A tyrosine on one of the target's helices stands out at this site, where both CDR1 and CDR2 of the starting nanobody (VHH) gather around it. The target is a GCN5-related N-acetyltransferase from Hyphomicrobiales. All structures and binding changes here are computed, and none has been checked by experiment.

Target sequence: MWTGKGDQSVKTADGFSISDLRARPGFVGDVADRVWNAWWRSKGVPLEYITGRVQENLVSTGIPLAIVAHHGDRFLGTASLITSDMDERPQYSPWVAAVWVEPECRGEGVGSALVAAAAQAAIGQGIEIVYLCASPANSPFYERMGWRRVETGVGNLNIFSLPSTNGSAGR

Starting binder sequence: EVQLVESGGGLVQPGRSLTLSCAASGFTISGILMGWYRQAPGKQRELVAAIDKDITHYADSVKGRFTISRDNAKNSIYLQMNSLRPEDTALYYCAAFRILAIFSFYWGQGTQVTVSS

Predicted starting complex, target first:
């Protein structure tokens, strides 16, 4: 079970590891590049702003937190745990966000492992409920993982929650 | 409700100045990447200026003429536009982005700037 403390990694049944970016800072460039290309380059946002926010995860002691899926030094994907992914709903915190998986690794459980590890990091910090938002097209993926729908149609997105199982962490 | 409301646009002659304002409501702008974009007819929307904490960024076409600033107490950003040229004519948008929160990005409705003789 991953607790969200720095210098933690988890090997999965599929033979890749998930690590806190603080323990693997060599992946900062990969995370920043992929996040930038996926969501920020098209908005004209300079890469330096993305790199700066990713680097903030290296000094944070809780949230924000970034994790990476990898084989040794080979980057496979990333996810983040952040305070807010939707300012219209400040009552929901924290959120799993910015989930990216290398295209050649999709369909192999990397994305679900990243989401689960980010949620477990929140639980390891004593958080009772973690949130995410997803497109309608992606919603069945999260429902199959056991996330519960909280709201539908907020900015064309659906909001999901995953409550912790208090008294049996990691169960 | 998250809103960004721009003001200060208008018709001006080349060489003159304008100040655009953007007031945010429903969130606080501190810790948020704030920016000004513009879209001229027939062109793609382009980033003109951005500010995150103390770090500013400017498009090459406006460096030295435009200045972005932030006033956290008024929850607002500004764009001082000096030495305006006809090619600065565009609809100017305020934008707010929470980096890594890929679904927390917001646009205003825009304010028109027209630079014409």
């Amino acid at each position: 079970m991953w607790t969200g403390k720095g210098d933690q990694s988890v090997k999965t049944a599929d033979g890749f590891s998930i690590s806190d970016l603080r323990a693997r800072p060599g992946f900062v460039g990969d995370v920043a590049d992929r996040v930038w290309n996926a969501w920020w380059r098209s908005k004209g946002v300079p890469l330096e702003y993305i790199t700066g926010r990713v680097q903030e995860n290296l000094v944070s002691t809780g949230i924000p937190l970034a994790i990476v899926a990898h084989h040794g030094d080979r980057f496979l994907g990333t996810a983040s745990l952040i305070t807010s992914d939707m300012d219209e709903r400040p009552q929901y915190s924290p959120w799993v966000a910015a989930v990216w998986v290398e295209p050649e690794c999709r369909g192999e459980g990397v994305g679900s492992a990243l989401v689960a590890a980010a949620a477990q990091a929140a639980i390891g910090q004593g958080i009772e409920i973690v949130y995410l938002c997803a497109s309608p097209a992606n919603s069945p993926f999260y429902e199959r993982m056991g996330w519960r729908r909280v709201e539908t149609g907020v900015g064309n997105l659906n909001i999901f929650s995953l409550p912790s199982t208090n008294g049996s962490a990691g169960r | 409700e998250v809103q960004l409301v721009e003001s200060g646009g208008g018709l001006v002659q080349p060489g003159r100045s304008l100040t655009l304002s953007c007031a945010a409501s429903g969130f606080t702008i501190s810790g948020i990447l704030m920016g000004w974009y513009r879209q001229a007819p027939g062109k793609q929307r382009e980033l003109v200026a951005a500010i995150d904490k103390d770090i500013t960024h400017y498009a090459d076409s406006v460096k030295g003429r435009f200045t972005i600033s932030r006033d956290n107490a008024k929850n607002s950003i500004y764009l001082q536009m000096n030495s305006l040229r006809p090619e600065d004519t565009a609809l100017y948008y305020c934008a707010a982005f929470r980096i890594l929160a890929i679904f927390s990005f917001y646009w205003g409705q825009g304010t028109q700037v027209t630079v014409s003789s």

Residues are numbered sequentially along each chain, not by an antibody scheme. Each round mutates the best design so far.

## Round 1: A101L

The binder's A101, in CDR3, rests against target D85. Does the A101L variant bind less well than the starting design?

Prediction: Yes, far less well. Leucine also reaches target I82 and S84, but binder V2 and F27 lose their contacts with target D87. The extra bulk may shift the binder.

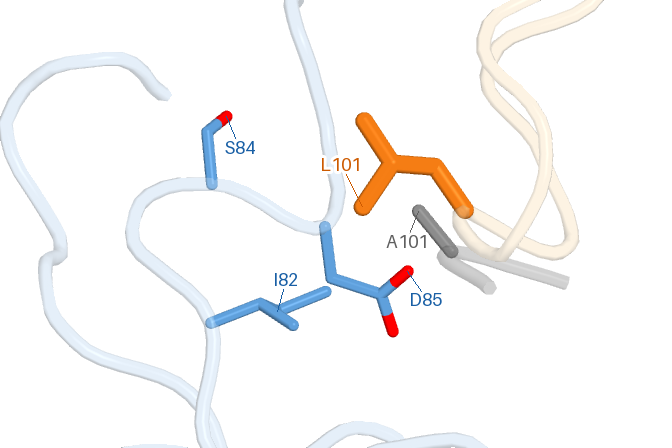
A101L beside target I82, S84 and D85, with the old side chain gray, the new one orange and target residues blue. In every panel, a dashed line is a polar contact in that particular model; the discussion ignores those that don't recur across predictions.

## Round 2: I102N

In CDR3, I102 touches target W39 and hydrogen-bonds through its backbone to D85. Is the I102N variant a weaker or stronger partner?

Prediction: Apparently neither, so isoleucine stays. Asparagine keeps both contacts and adds a hydrogen bond to the backbone of target A98, perhaps offsetting the loss of hydrophobic surface.

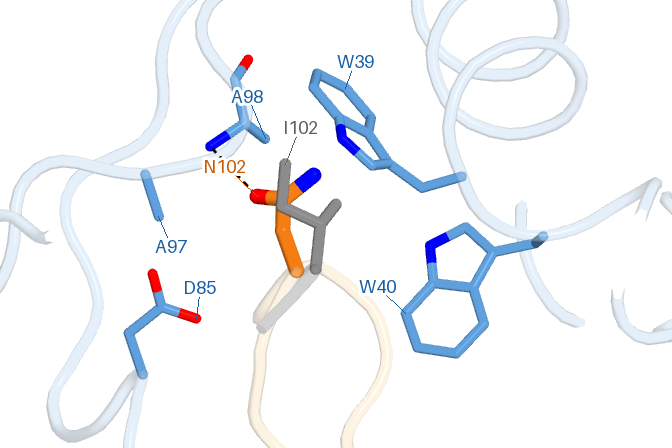
I102N with target W39, D85 and A98.

## Round 3: I32F

CDR1's I32 only grazes target R53. Is the binder improved by I32F?

Prediction: It appears so, and I32F is carried forward. Phenylalanine itself just brushes target R53 and D87. The benefit may be indirect, since binder R98 now meets target S84 and binder S104 hydrogen-bonds to target D87.

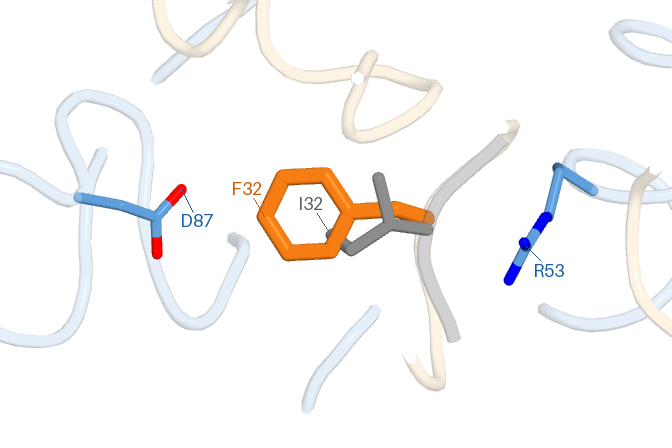
I32F with target R53 and D87.

## Round 4: I102K

Binder I102 now lies against target W39 and A98, its backbone still bonded to D85. Does I102K hurt or help binding?

Prediction: It hurts. Lysine loses the A98 contact, and neighboring binder F103 loses its backbone bond to target D85. A charge probably suits this hydrophobic spot poorly.

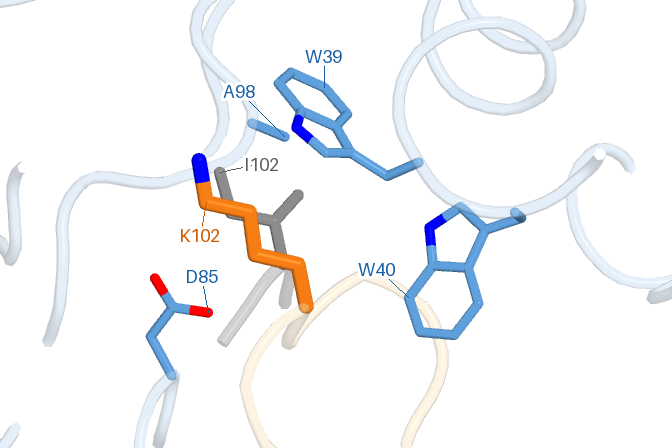
I102K near target W39, D85 and A98.

## Round 5: T56V

T56, in CDR2, makes only glancing contact with target Y49. Does the T56V variant bind less well than the best design so far?

Prediction: No, about as well, and threonine stays. Valine is just as peripheral, which suggests that the threonine hydroxyl contributes little.

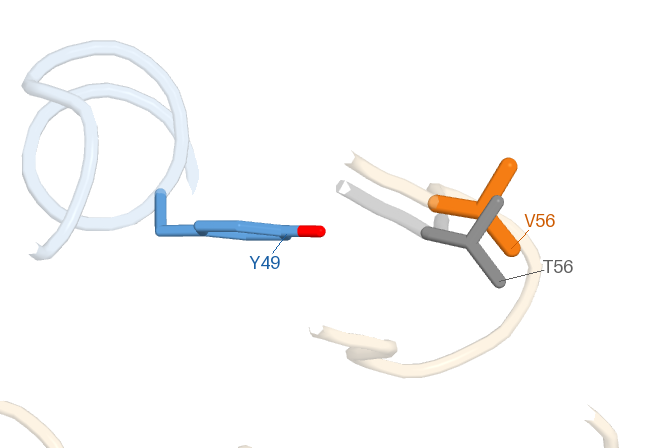
T56V beside target Y49.

## Round 6: S104D

CDR3's S104 pairs backbone to backbone with target D85 and hydrogen-bonds to D87. Is the S104D variant a weaker or stronger partner?

Prediction: Much weaker, it appears. Aspartate bonds to the backbone of target D87 but brings its own negative charge close to that residue's. Repulsion is the likely cause, and binder A50 and H57 also lose backbone bonds to target Y49.

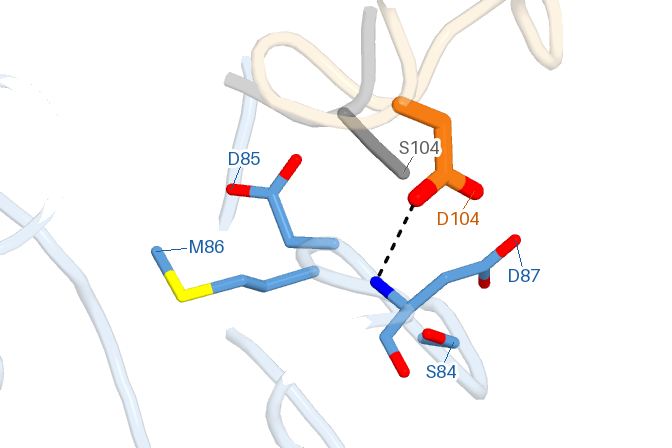
S104D along target S84, D85, M86 and D87.

## Round 7: F103S

F103, in CDR3, contacts target D85, C133 and L157, with a backbone bond to D85. Is the binder improved by F103S?

Prediction: It appears so, and F103S is kept. Serine holds on to D85 while giving up C133 and L157. Binder F32 settles against target D87, and binder F105 against target W40. Replacing the ring with a polar group may let the loop sit better.

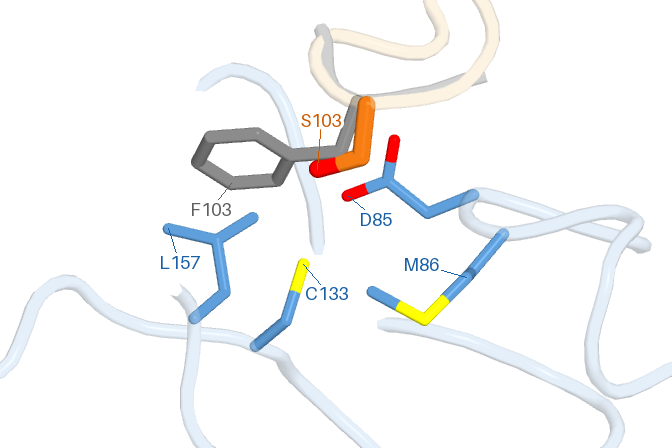
F103S with target D85, C133 and L157.

## Round 8: L100D

CDR3's L100 leans on target R53. Does L100D hurt or help binding?

Prediction: It hurts. Aspartate could in principle pair with arginine, but it scarcely reaches target R53 or I82 and forms no salt bridge. Nonpolar packing seems to be lost with little in return.

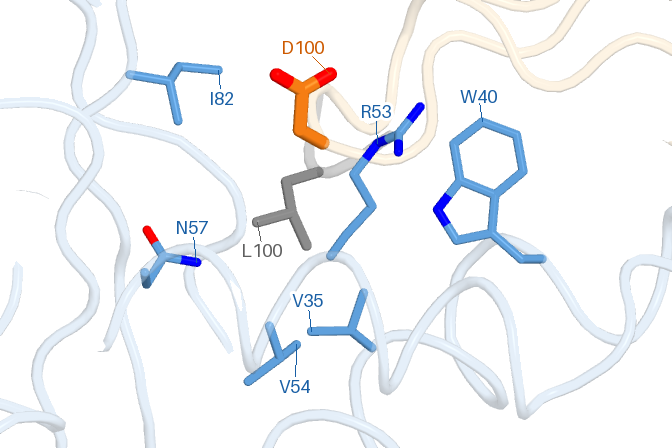
L100D among target R53, V54 and I82.

## Round 9: L33R and D52S

L33 in CDR1 and D52 in CDR2 both touch target Y49, and D52 forms a salt bridge with target R53. Does the variant with L33R and D52S bind less well than the best design so far?

Prediction: Yes, far less well. The variant cannot be placed reliably on the target, so its contacts are unknown. Adding a positive charge while removing R53's partner could be unfavorable, but neither mutation is tested alone.

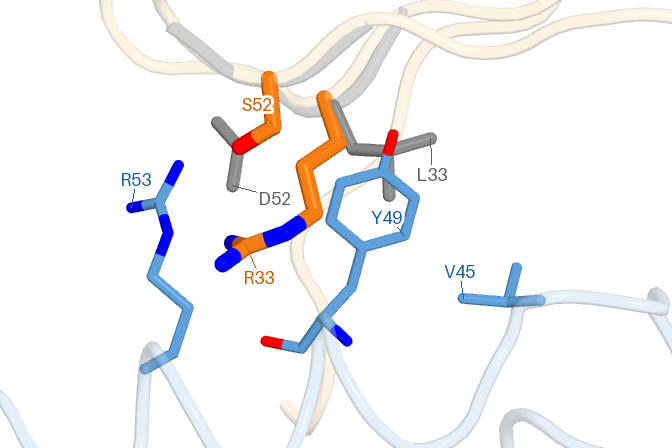
L33R and D52S laid onto the earlier design's pose, with target V45, Y49 and R53.

## Round 10: K53F and S104D

The binder's K53, in CDR2, forms a salt bridge with target E56, while its S104 hydrogen-bonds to target D85 and D87. Do K53F and S104D make it a weaker or stronger partner?

Prediction: Much weaker, it appears. The modelled complex is too uncertain to read contacts from. S104D was very costly alone and may suffice to explain this, leaving the effect of K53F unknown.

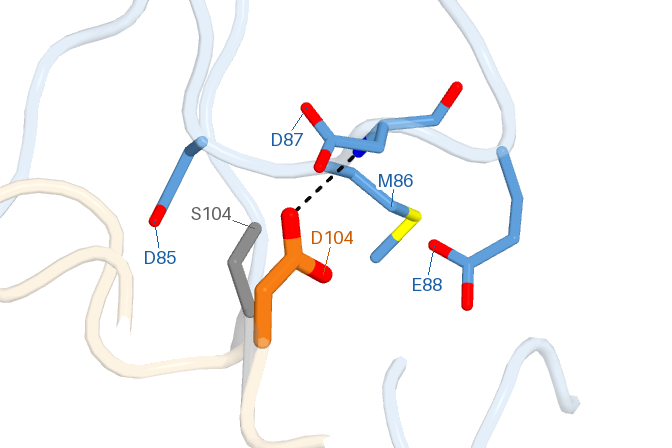
S104D with target D85, M86, D87 and E88.

## Round 11: A101S and S103F

Binder A101 and S103 both sit against target D85, which also bonds to the S103 backbone. Is the binder improved by A101S with S103F?

Prediction: It appears not; binding worsens. S101 hydrogen-bonds to D85, but positions 102 and 103 lose their backbone bonds to it, and F103 returns to target C133 and L157. Undoing round 7 plausibly contributes, while the share of A101S is unclear.

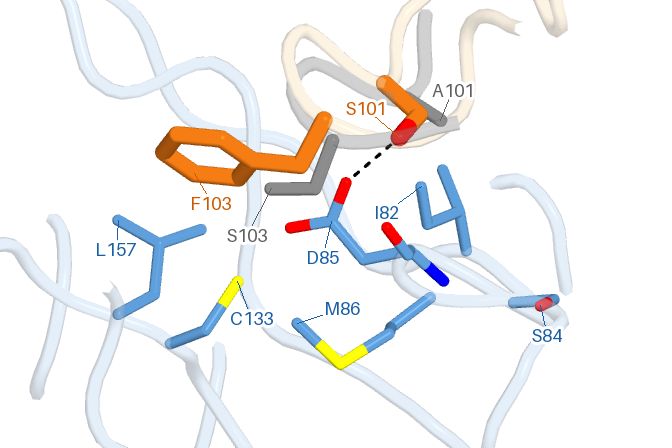
A101S and S103F with target D85, C133 and L157.

## Round 12: I99L and I102P

In CDR3, I99 nestles among target W40, Y49, I50 and R53. Binder I102 touches target W39 and A98 and bonds through its backbone to D85. Do I99L and I102P together hurt or help binding?

Prediction: They help, and both are carried forward. Leucine keeps the same neighbors and adds a backbone bond to W40. Proline, lacking a backbone NH, gives up the D85 bond but retains W39 and A98. Binder L100 also reaches target V54. A better fit or a stiffer loop could be responsible, and neither mutation can be credited separately.

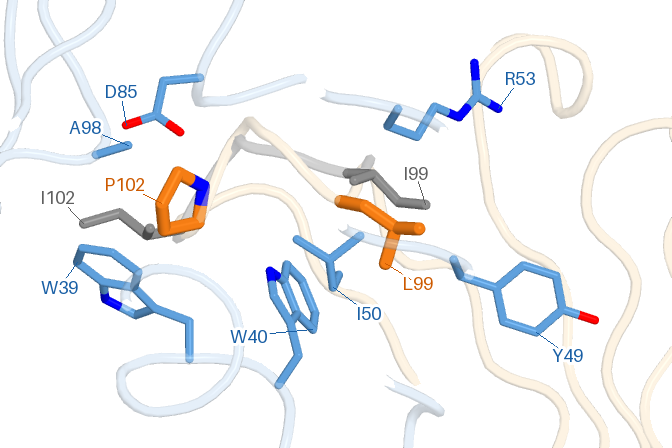
I99L and I102P with target W39, W40, Y49, I50, R53 and A98.

## Round 13: K53Y and A101G

Binder K53 pairs with target E56 while lying near the like-charged R53, and binder A101 rests on target D85. Does the variant with K53Y and A101G bind less well than the best design so far?

Prediction: Yes, far less well. Tyrosine trades the salt bridge for a hydrogen bond to E56, and glycine hardly touches the target. Lost charge pairing, a looser CDR3 or both may be to blame.

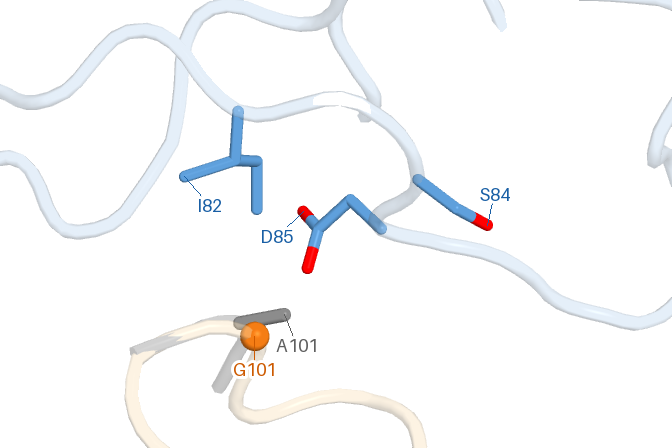
A101G beside target I82, S84 and D85.

## Round 14: L99F

Binder L99 fits among target W40, Y49, I50 and R53, its backbone bonded to W40. Is the L99F variant a weaker or stronger partner?

Prediction: Much weaker, it appears. Phenylalanine keeps I50 and R53 and reaches target V54, but leaves W40 and Y49. The ring is probably too large for the space that leucine and isoleucine occupy.

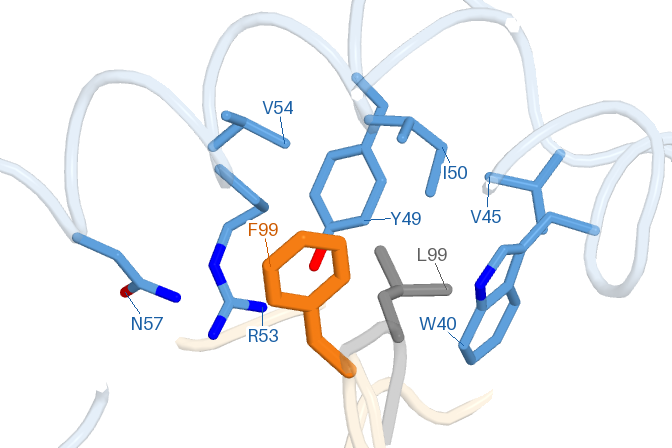
L99F among target W40, Y49, I50, R53 and V54.

## Round 15: L100F

Binder L100 lies against target R53 and V54. Is the binder improved by L100F?

Prediction: It appears not; binding worsens sharply. The ring contacts target V35, V54 and A98, while binder L99 loses its packing against target W40 and Y49. The larger side chain seems to dislodge its neighbor.

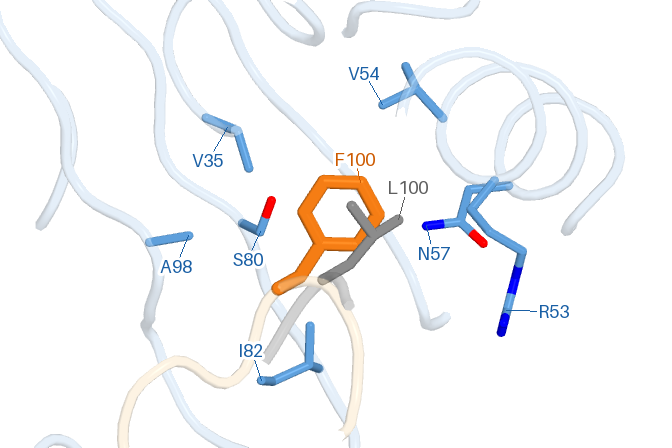
L100F among target V35, R53, V54 and A98.

## Round 16: S103Q

Binder S103 touches target D85 and hydrogen-bonds to it through both backbone and side chain. Does S103Q hurt or help binding?

Prediction: Neither, so serine stays. Glutamine reaches target C133 and L157 but loses the side-chain bond to D85, and these changes may roughly cancel.

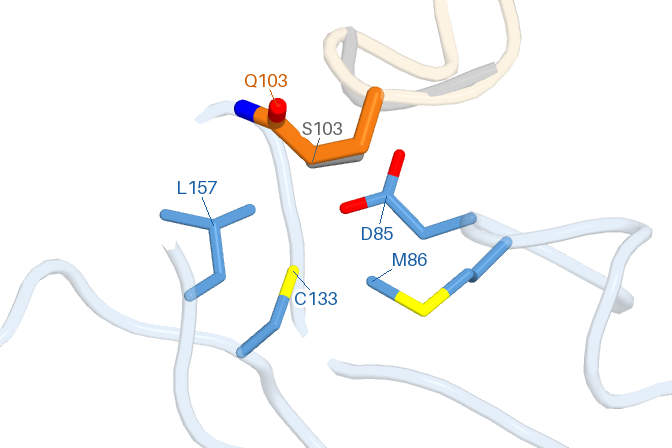
S103Q with target D85, C133 and L157.

## The design and its target

The best design overall carries I32F, I99L, I102P and F103S. It is predicted to bind far better than the start, and its interface is modelled with confidence.

Final binder sequence: EVQLVESGGGLVQPGRSLTLSCAASGFTISGFLMGWYRQAPGKQRELVAAIDKDITHYADSVKGRFTISRDNAKNSIYLQMNSLRPEDTALYYCAAFRLLAPSSFYWGQGTQVTVSS

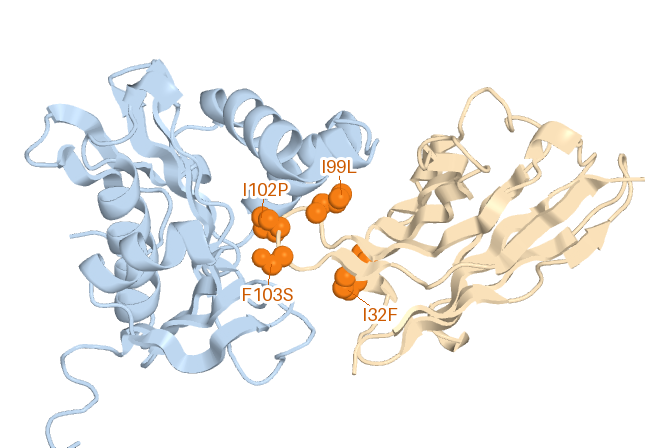
The whole final complex, with the target pale blue, the binder pale orange and side chains that differ from the start as orange spheres.

CDR3 carries much of the modelled interface. The predictions favor aliphatic side chains at binder positions 99 and 100, facing the target's helices, and disfavor phenylalanine at either or aspartate at 100. Alanine is preferred to bulky leucine at 101. Position 102, against target W39, accepts isoleucine or asparagine, and proline does well alongside L99, whereas lysine does poorly.

Along the target's acidic loop, from D85 to E88, the predictions favor neutral polar residues: serine or glutamine over phenylalanine at binder position 103, and serine at 104, where a negative charge is best avoided.

Outside CDR3, they favor phenylalanine at binder position 32. They also support keeping binder L33 against target Y49, and the salt bridges from binder D52 and K53 to target R53 and E56, although that evidence comes only from paired mutations.